# Nanobody design against CueR

The target was the Cu(I)-responsive transcriptional regulator CueR.

Target sequence: MRIGEAATRSGVSAKMIRHYESIGLLAPAPRRDNSYRDFDARDVHDLTFIRRARDLGFSIEEIGRLLALWRDRDRPSREVKEIAQAHVADLEARIARMQDMVETLRHLSEACAGDERPDCPILTGLAGEKTKAAGSHAGQPDQADQGADQR

Starting nanobody, numbered sequentially along the chain: QVQLVESGGGLVQAGGSLRLSCAASGRTRSYLNLGWFRQAPGKERDIVAAINNYDDRTYYADSVKGRFTISRDNAKNTVYLQMNSLKPEDTAVYYCNAGNLIIGKPSPNDSWGQGTQVTVSS

Computed backbone of the complex, before any changes:
């Protein structure tokens, strides 16, 4: 099948299929009639695996490891479990950081007067300055500004 | 987990040929690709050729297509790079690689050989 049908069947864009071939994540499809790459059902299966792993938040490098393990008929199941457990821990850490950001913004929002005055703890907190809120635990703004460079 | 040992490098005149060998020990099937990279002086390490471990499909850099051929002998657990019509710009240290991606930056999870020098004189 041509790249357009492979893209439709797998849910991976033709641009991303070419990218995965260029980086070796998908083996290059053979050419037919000197013009078109010929994708087979195995290629569509691999692309579907890649898409699903991307949807779970795995990196390209982790997906490469998972594909290799899936293809290795003598694979130790311990290695697959370790990759999955490390990924769960990463996702849990990201969730915790997002929860901290929510709580920081909620606290700053409660301290903001919401009027025409220029004093806004939300902007001061985002700029990295100390807020002048009267709260007893105003020491949490350091956790609101992390994870800006996500994959 | 995999150890790779290159051989077959040396000095050759332009237009000549060399055959590089990479003997692997351990489970190469834990990687998607086996291949060759090269690094010229002052350059980054770049892909030359790769072979997929499961379907034997091959990749070649544009600069070597038609001149270089990657192959493997599973019985000897060895990967070969046949280099024909060599040019001075092919001068580099050639590295055998077992990895999951073939892009230019090495992954910490890849296995690499020590490298073998190829020098092409004009």
């Amino acid at each position: 099948m041509r790249i357009g049908e492979a893209a439709t069947r797998s849910g991976v864009s033709a641009k991303m299929i070419r990218h995965y071939e260029s980086i070796g994540l998908l083996a290059p499809a053979p050419r037919r009639d000197n013009s078109y790459r010929d994708f087979d059902a195995r290629d569509v299966h691999d692309l579907t695996f890649i898409r699903r792993a991307r949807d779970l938040g795995f990196s390209i490098e982790e997906i490469g490891r998972l594909l290799a393990l899936w293809r290795d008929r003598d694979r130790p199941s311990r290695e697959v479990k370790e990759i999955a457990q490390a990924h769960v821990a990463d996702l849990e850490a990201r969730i915790a950081r997002m929860q901290d950001m929510v709580e920081t913004l909620r606290h700053l929002s409660e301290a903001c007067a919401g009027d025409e005055r220029p004093d806004c703890p939300i902007l001061t907190g985002l700029a990295g300055e100390k807020t002048k809120a009267a709260g007893s635990h105003a020491g949490q703004p350091d956790q609101a500004d992390q994870g800006a460079d996500q994959r | 987990q995999v150890q790779l040992v290159e051989s077959g490098g040396g000095l050759v005149q332009a237009g000549g040929s060399l055959r590089l060998s990479c003997a692997a020990s351990g489970r190469t099937r834990s990687y998607l690709n086996l291949g060759w990279f090269r690094q010229a002086p002052g350059k980054e390490r770049d892909i030359v050729a790769a072979i997929n471990n499961y379907d034997d499909r091959t990749y070649y850099a544009d600069s070597v297509k038609g001149r270089f051929t990657i192959s493997r002998d599973n019985a000897k657990n060895t990967v070969y790079l046949q280099m024909n019509s060599l040019k001075p710009e092919d001068t580099a240290v050639y590295y055998c690689n077992a990895g999951n991606l073939i892009i230019g930056k090495p992954s910490p999870n890849d296995s690499w050989g020590q490298g073998t020098q190829v020098t092409v004189s004009s």

Nothing was measured in the lab: all structures and effects on binding were computed.

## CDR3 and the Ile23 patch

The first step was L101N+I102L. Binder Leu101 lay against target Ile23, Leu25, Ile60 and Glu61, while Ile102 touched target Ile23 and Gly24 and paired backbones with Ile23. The changes were predicted to leave a far weaker binder, with no reliable pose. A polar asparagine probably suited this largely hydrophobic patch poorly, though neither change was tested alone.

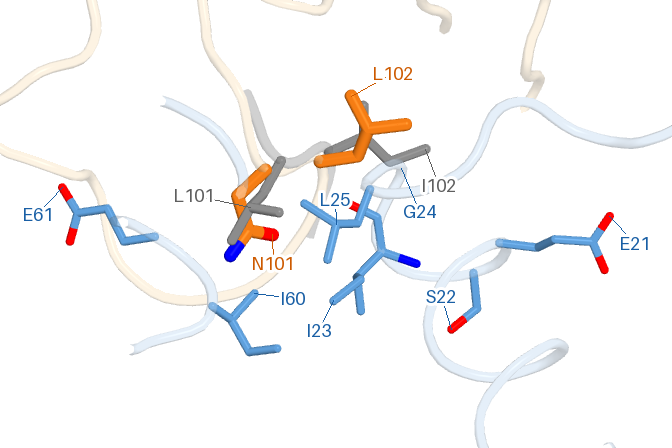
L101N+I102L beside target Ile23, Leu25 and Ile60, with old side chains gray, new ones orange and target residues blue. Throughout, dashed lines are the polar contacts of just the one model drawn; the discussion ignores those that don't recur across predictions.

L32S+L101I altered binder Leu101 along with Leu32 in CDR1, which rested on target Leu25, Gly64, Leu67 and Ala68. The modelled interaction was greatly weakened, and the new contacts were unresolved. Serine would offer less nonpolar surface, and isoleucine's earlier branching may have fitted badly.

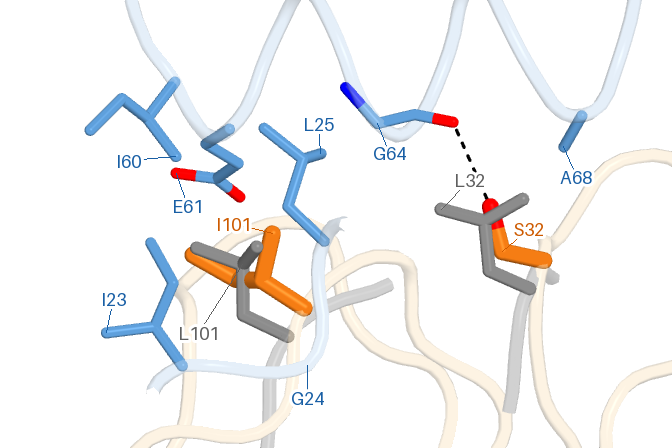
L32S+L101I near target Leu25, Ile60, Gly64 and Ala68.

## The Asp40 region and the central patch

R29F+R57K replaced two binder arginines. Arg29 grazed target Ala68 and Asp72. Arg57 lay along target Ala27, Pro28 and Pro30, hydrogen-bonded to the Ala27 backbone and formed salt bridges with Asp40 and Asp43. Against the incumbent, still the starting design, the variant ranked far lower for predicted binding and could not be placed reliably. Lysine kept the charge but perhaps could not engage as many partners as arginine's broad guanidinium group.

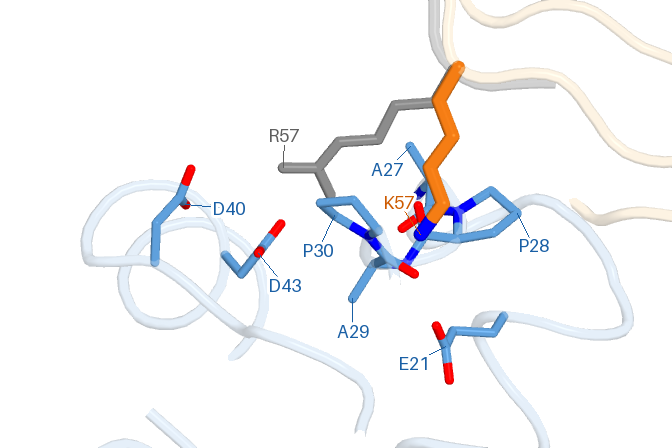
R57K, overlaid on the earlier pose, with target Ala27, Asp40 and Asp43.

Y31R+L101W changed binder Tyr31, which brushed target Ala68, and Leu101 on the hydrophobic patch. Interaction was predicted to be strongly disfavoured. No dependable structure emerged, but tryptophan may have been too bulky for the leucine's place.

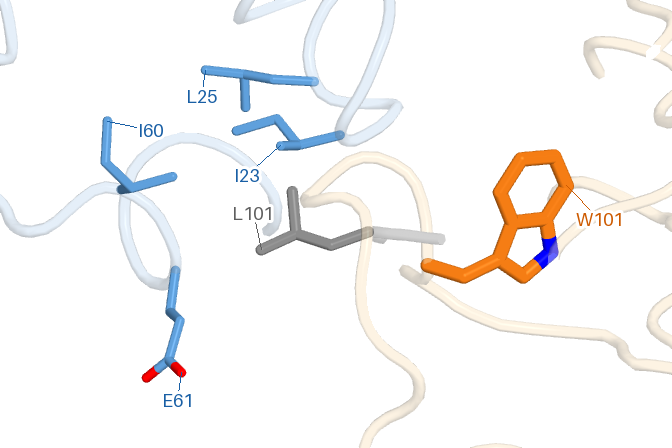
L101W among target Ile23, Leu25, Ile60 and Glu61.

R57I+I102L changed the binder's partner for target Asp40 and Asp43, and its residue beside target Ile23 and Gly24. According to the model, binding decreased sharply, leaving the pose uncertain. Isoleucine could not form salt bridges, a plausible cost, although I102L may also have contributed.

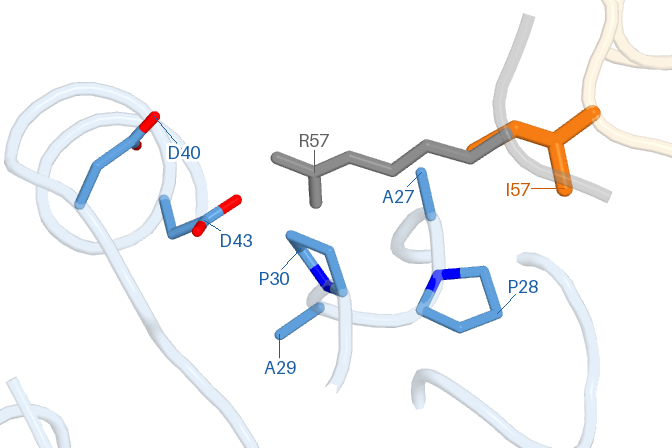
R57I beside target Pro28, Pro30, Asp40 and Asp43.

N33F+N100D replaced binder Asn33, hydrogen-bonded to the backbone of target Gly24, and Asn100, which sat against target Gly64. The result was expected to be a much weaker binder, and its contacts could not be assigned. Phenylalanine's side chain could not supply that hydrogen bond, and aspartate may have been repelled by nearby target Glu61.

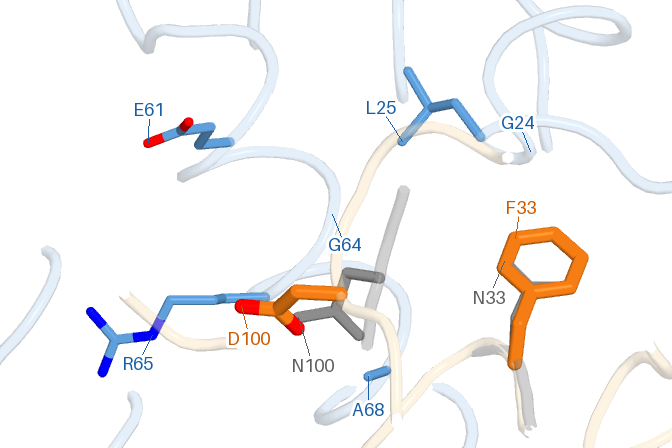
N33F+N100D, overlaid on the earlier pose, with target Gly24, Glu61 and Gly64.

T58P+L101A changed binder Thr58, in marginal contact with target Pro28, and Leu101 on the Ile23 patch. The computed interaction was severely weakened, with no settled pose. Alanine probably left the patch underfilled, while proline may have distorted CDR2.

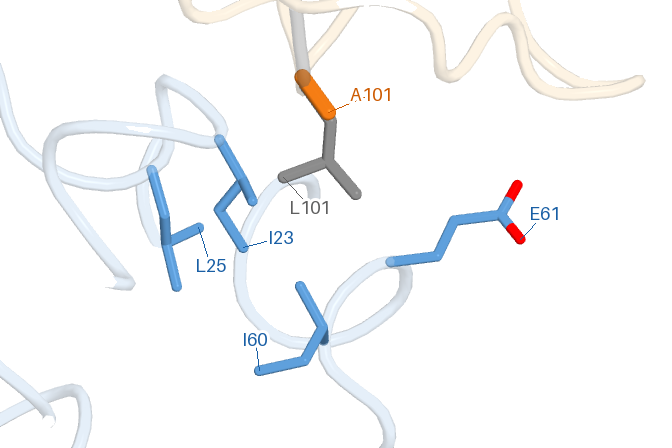
L101A facing target Ile23, Leu25, Ile60 and Glu61.

## The charged rim and the flanks of CDR3

S30R+N109Y altered two peripheral binder residues: Ser30 just reached target Ala68, and Asn109 just reached target Arg65. Benchmarked against the starting design, the variant ranked higher for predicted binding and became the incumbent. Arg30 formed a salt bridge with target Glu79, while Tyr109 lay against Arg65 and hydrogen-bonded to it. The longer side chains apparently reached partners that the short ones could not fully engage, though their shares of the gain were unknown.

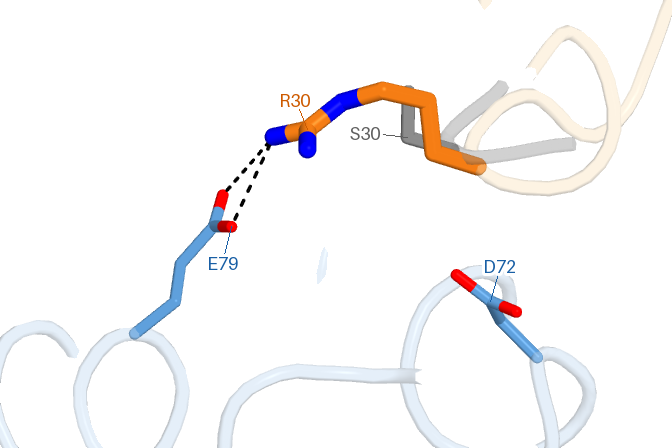
S30R with target Asp72 and Glu79.

On that background, R29W+N100D changed binder Arg29, lightly touching target Ala68 and Asp72, and Asn100 over target Gly64. Interaction was computed to be heavily disfavoured, and no trustworthy pose was found. Both variants carrying N100D fared badly, suggesting that negative charge was unwelcome there, but each also introduced a bulky aromatic residue.

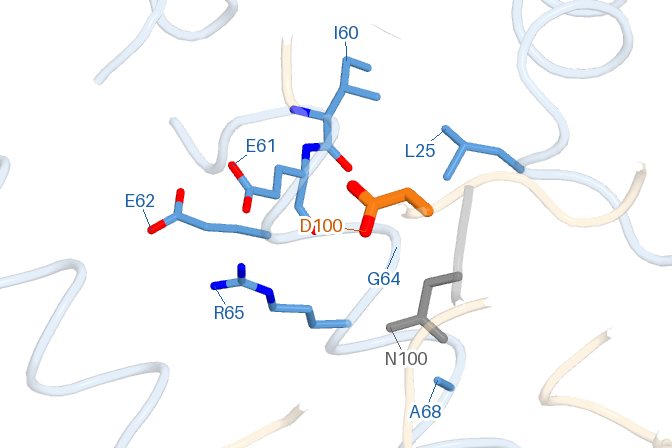
N100D near target Glu61, Gly64 and Arg65.

I102T+S107Q replaced binder Ile102, which now covered target Ser22, Ile23 and Gly24, and Ser107, hydrogen-bonded to target Glu61. In the model, binding fell steeply and the interface was undefined. Threonine could in principle keep the backbone pairing with Ile23, so reduced nonpolar contact or a poorly fitting glutamine seemed likelier causes.

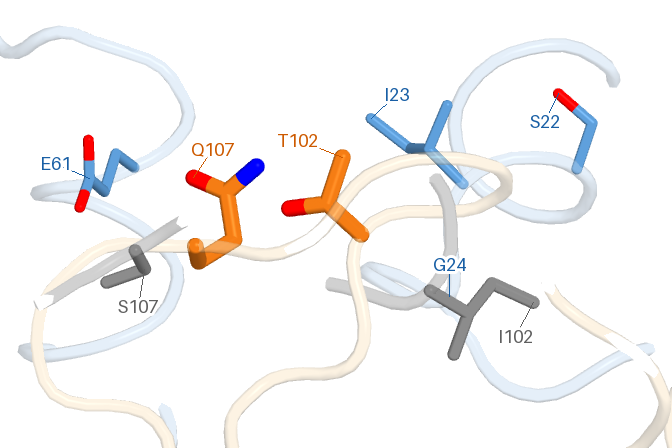
I102T+S107Q, overlaid on the earlier pose, with target Ser22, Ile23, Gly24 and Glu61.

## CDR2 and the Gly24 loop

N52R+Y54F changed binder Asn52, which touched target Ala27, and Tyr54, which leaned on target Arg71. The pair was predicted to make a stronger binder and was carried forward with S30R+N109Y.

Arg52 hydrogen-bonded to the backbone of target Gly24 and Leu25 and lay along Leu26 and Ala27. Phe54 contacted target Ala68, Arg71 and Asp72, and its own backbone hydrogen-bonded to target Arg42. Elsewhere, binder Arg27 gained contact with target Pro76 and a salt bridge to Glu79, binder Arg29 bridged to target Asp72, and binder Arg57 lost its hydrogen bond to target Ala27. Arginine's reach and hydrogen-bond donors probably suited the loop's exposed carbonyls, but the phenylalanine or the wider adjustment could equally have mattered.

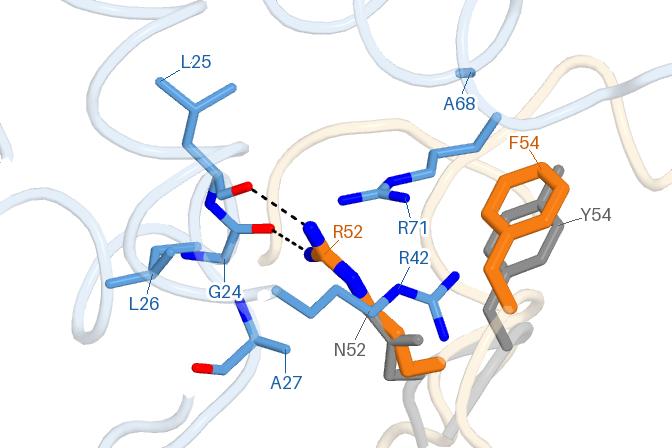
N52R+Y54F with target Gly24, Leu25, Ala27, Arg42 and Arg71.

## From Gly64 to Glu79

R27N+N100Q replaced binder Arg27, which paired with target Asp72 and Glu79 and touched Pro76, and Asn100 over target Gly64. The predicted interaction was weakened. Asn27 only skimmed Asp72, while Gln100 reached target Arg65 as well as Gly64. Binder Leu32 lost contact with target Leu25, and Phe54 lost its bond to target Arg42. Target Glu61 gained a hydrogen bond from binder Ser107 but also came close to the like charge of binder Asp110. The lost salt bridges and this repulsion plausibly outweighed the gains.

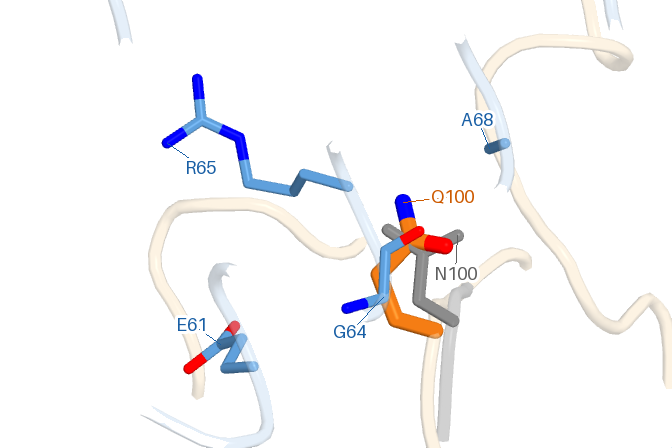
N100Q beside target Glu61, Gly64 and Arg65.

F54M+Y109F changed binder Phe54, against target Ala68, Arg71 and Asp72, and Tyr109, which by then simply rested on target Arg65. The variant ranked far below the incumbent for predicted binding, without a credible pose. Flexible methionine may have replaced the flat ring poorly. The incumbent's contacts did not explain any cost of removing the tyrosine hydroxyl.

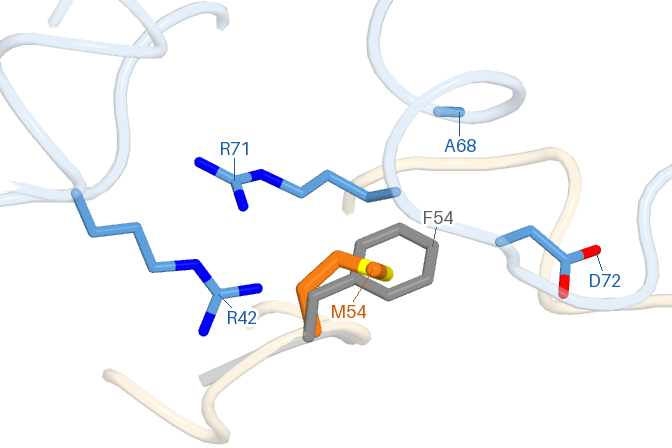
F54M, overlaid on the earlier pose, with target Arg42, Ala68, Arg71 and Asp72.

F54H+N100T exchanged the same binder ring beside target Arg71, together with Asn100 at target Gly64. Interaction was expected to be strongly disfavoured, and the binder's placement was unclear. Histidine may have been too small or polar, and branched threonine may have crowded the target helix.

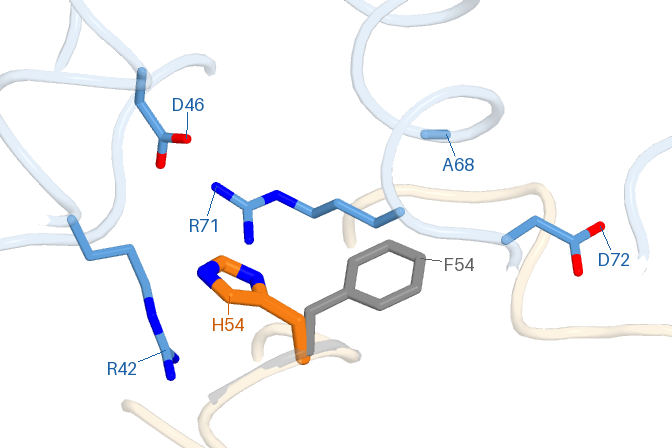
F54H near target Arg42, Ala68, Arg71 and Asp72.

## The two acidic patches

R27Y+Y31M changed binder Arg27, the partner of target Asp72 and Glu79, and Tyr31, which scarcely met target Ala68. The prediction was a far weaker binder with no well-defined contacts. Losing the positive charge was the likelier cause, consistent with the variant carrying R27N.

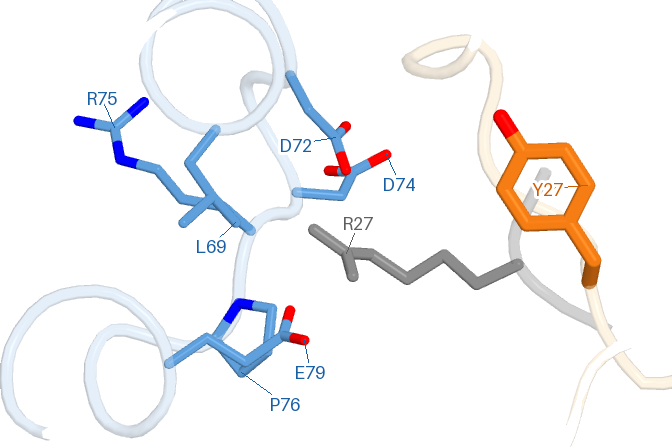
R27Y with target Asp72, Pro76 and Glu79.

R27V+R57I replaced binder Arg27, at target Asp72 and Glu79, and Arg57, which bridged target Asp40 and Asp43 and now hydrogen-bonded to the Pro28 backbone. Modelled binding decreased greatly, and no convincing complex formed. Neither aliphatic side chain could pair with a carboxylate, so both acidic patches probably lost an anchor.

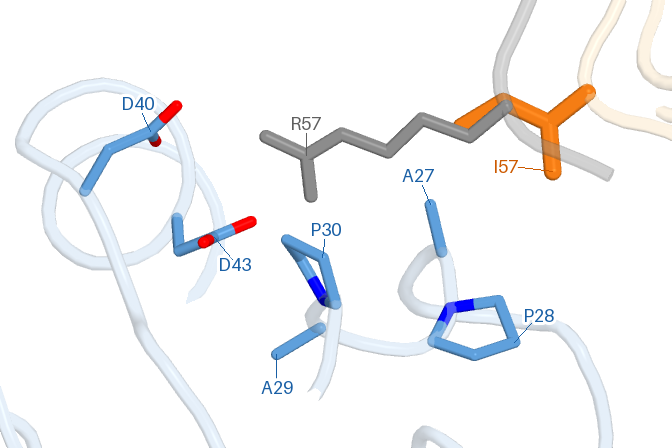
R57I near target Ala27, Pro28, Asp40 and Asp43.

## The whole interface

The best design carried S30R+N52R+Y54F+N109Y. It ranked far above the start for predicted binding, and its interface was modelled with moderate confidence.

Final sequence: QVQLVESGGGLVQAGGSLRLSCAASGRTRRYLNLGWFRQAPGKERDIVAAIRNFDDRTYYADSVKGRFTISRDNAKNTVYLQMNSLKPEDTAVYYCNAGNLIIGKPSPYDSWGQGTQVTVSS

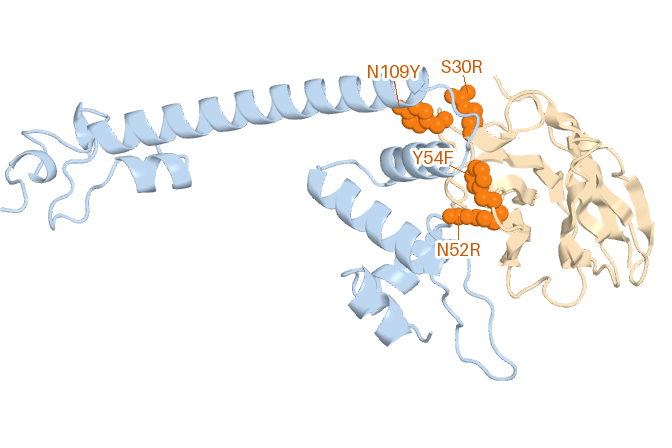
The final complex, with CueR pale blue, the nanobody pale orange and side chains that differ from the start as orange spheres.

The predictions favoured a hydrophobic centre: binder Leu32 and Leu101 on the surface around target Leu25, with Ile102 and Ile103 against target Ile23. Around it they favoured binder arginines, at 27, 29 and 30 for target Asp72 and Glu79, at 57 for target Asp40 and Asp43, and at 52 for the backbone of the target's Gly24 loop. Aromatic Phe54 and Tyr109 lay against target Arg71 and Arg65 respectively, while the small neutral amides Asn33 and Asn100 met target Gly24 and Gly64.

Every change came paired with another, so preferences at single positions remained inferences. The predictions argued against reshaping binder Leu101, making 32 or 102 polar, replacing Arg27 or Arg57 (the latter even with lysine), exchanging Asn33 or Asn100, or putting methionine or histidine at 54. They favoured keeping those anchors and extending lightly engaged positions toward nearby charged groups and exposed backbone.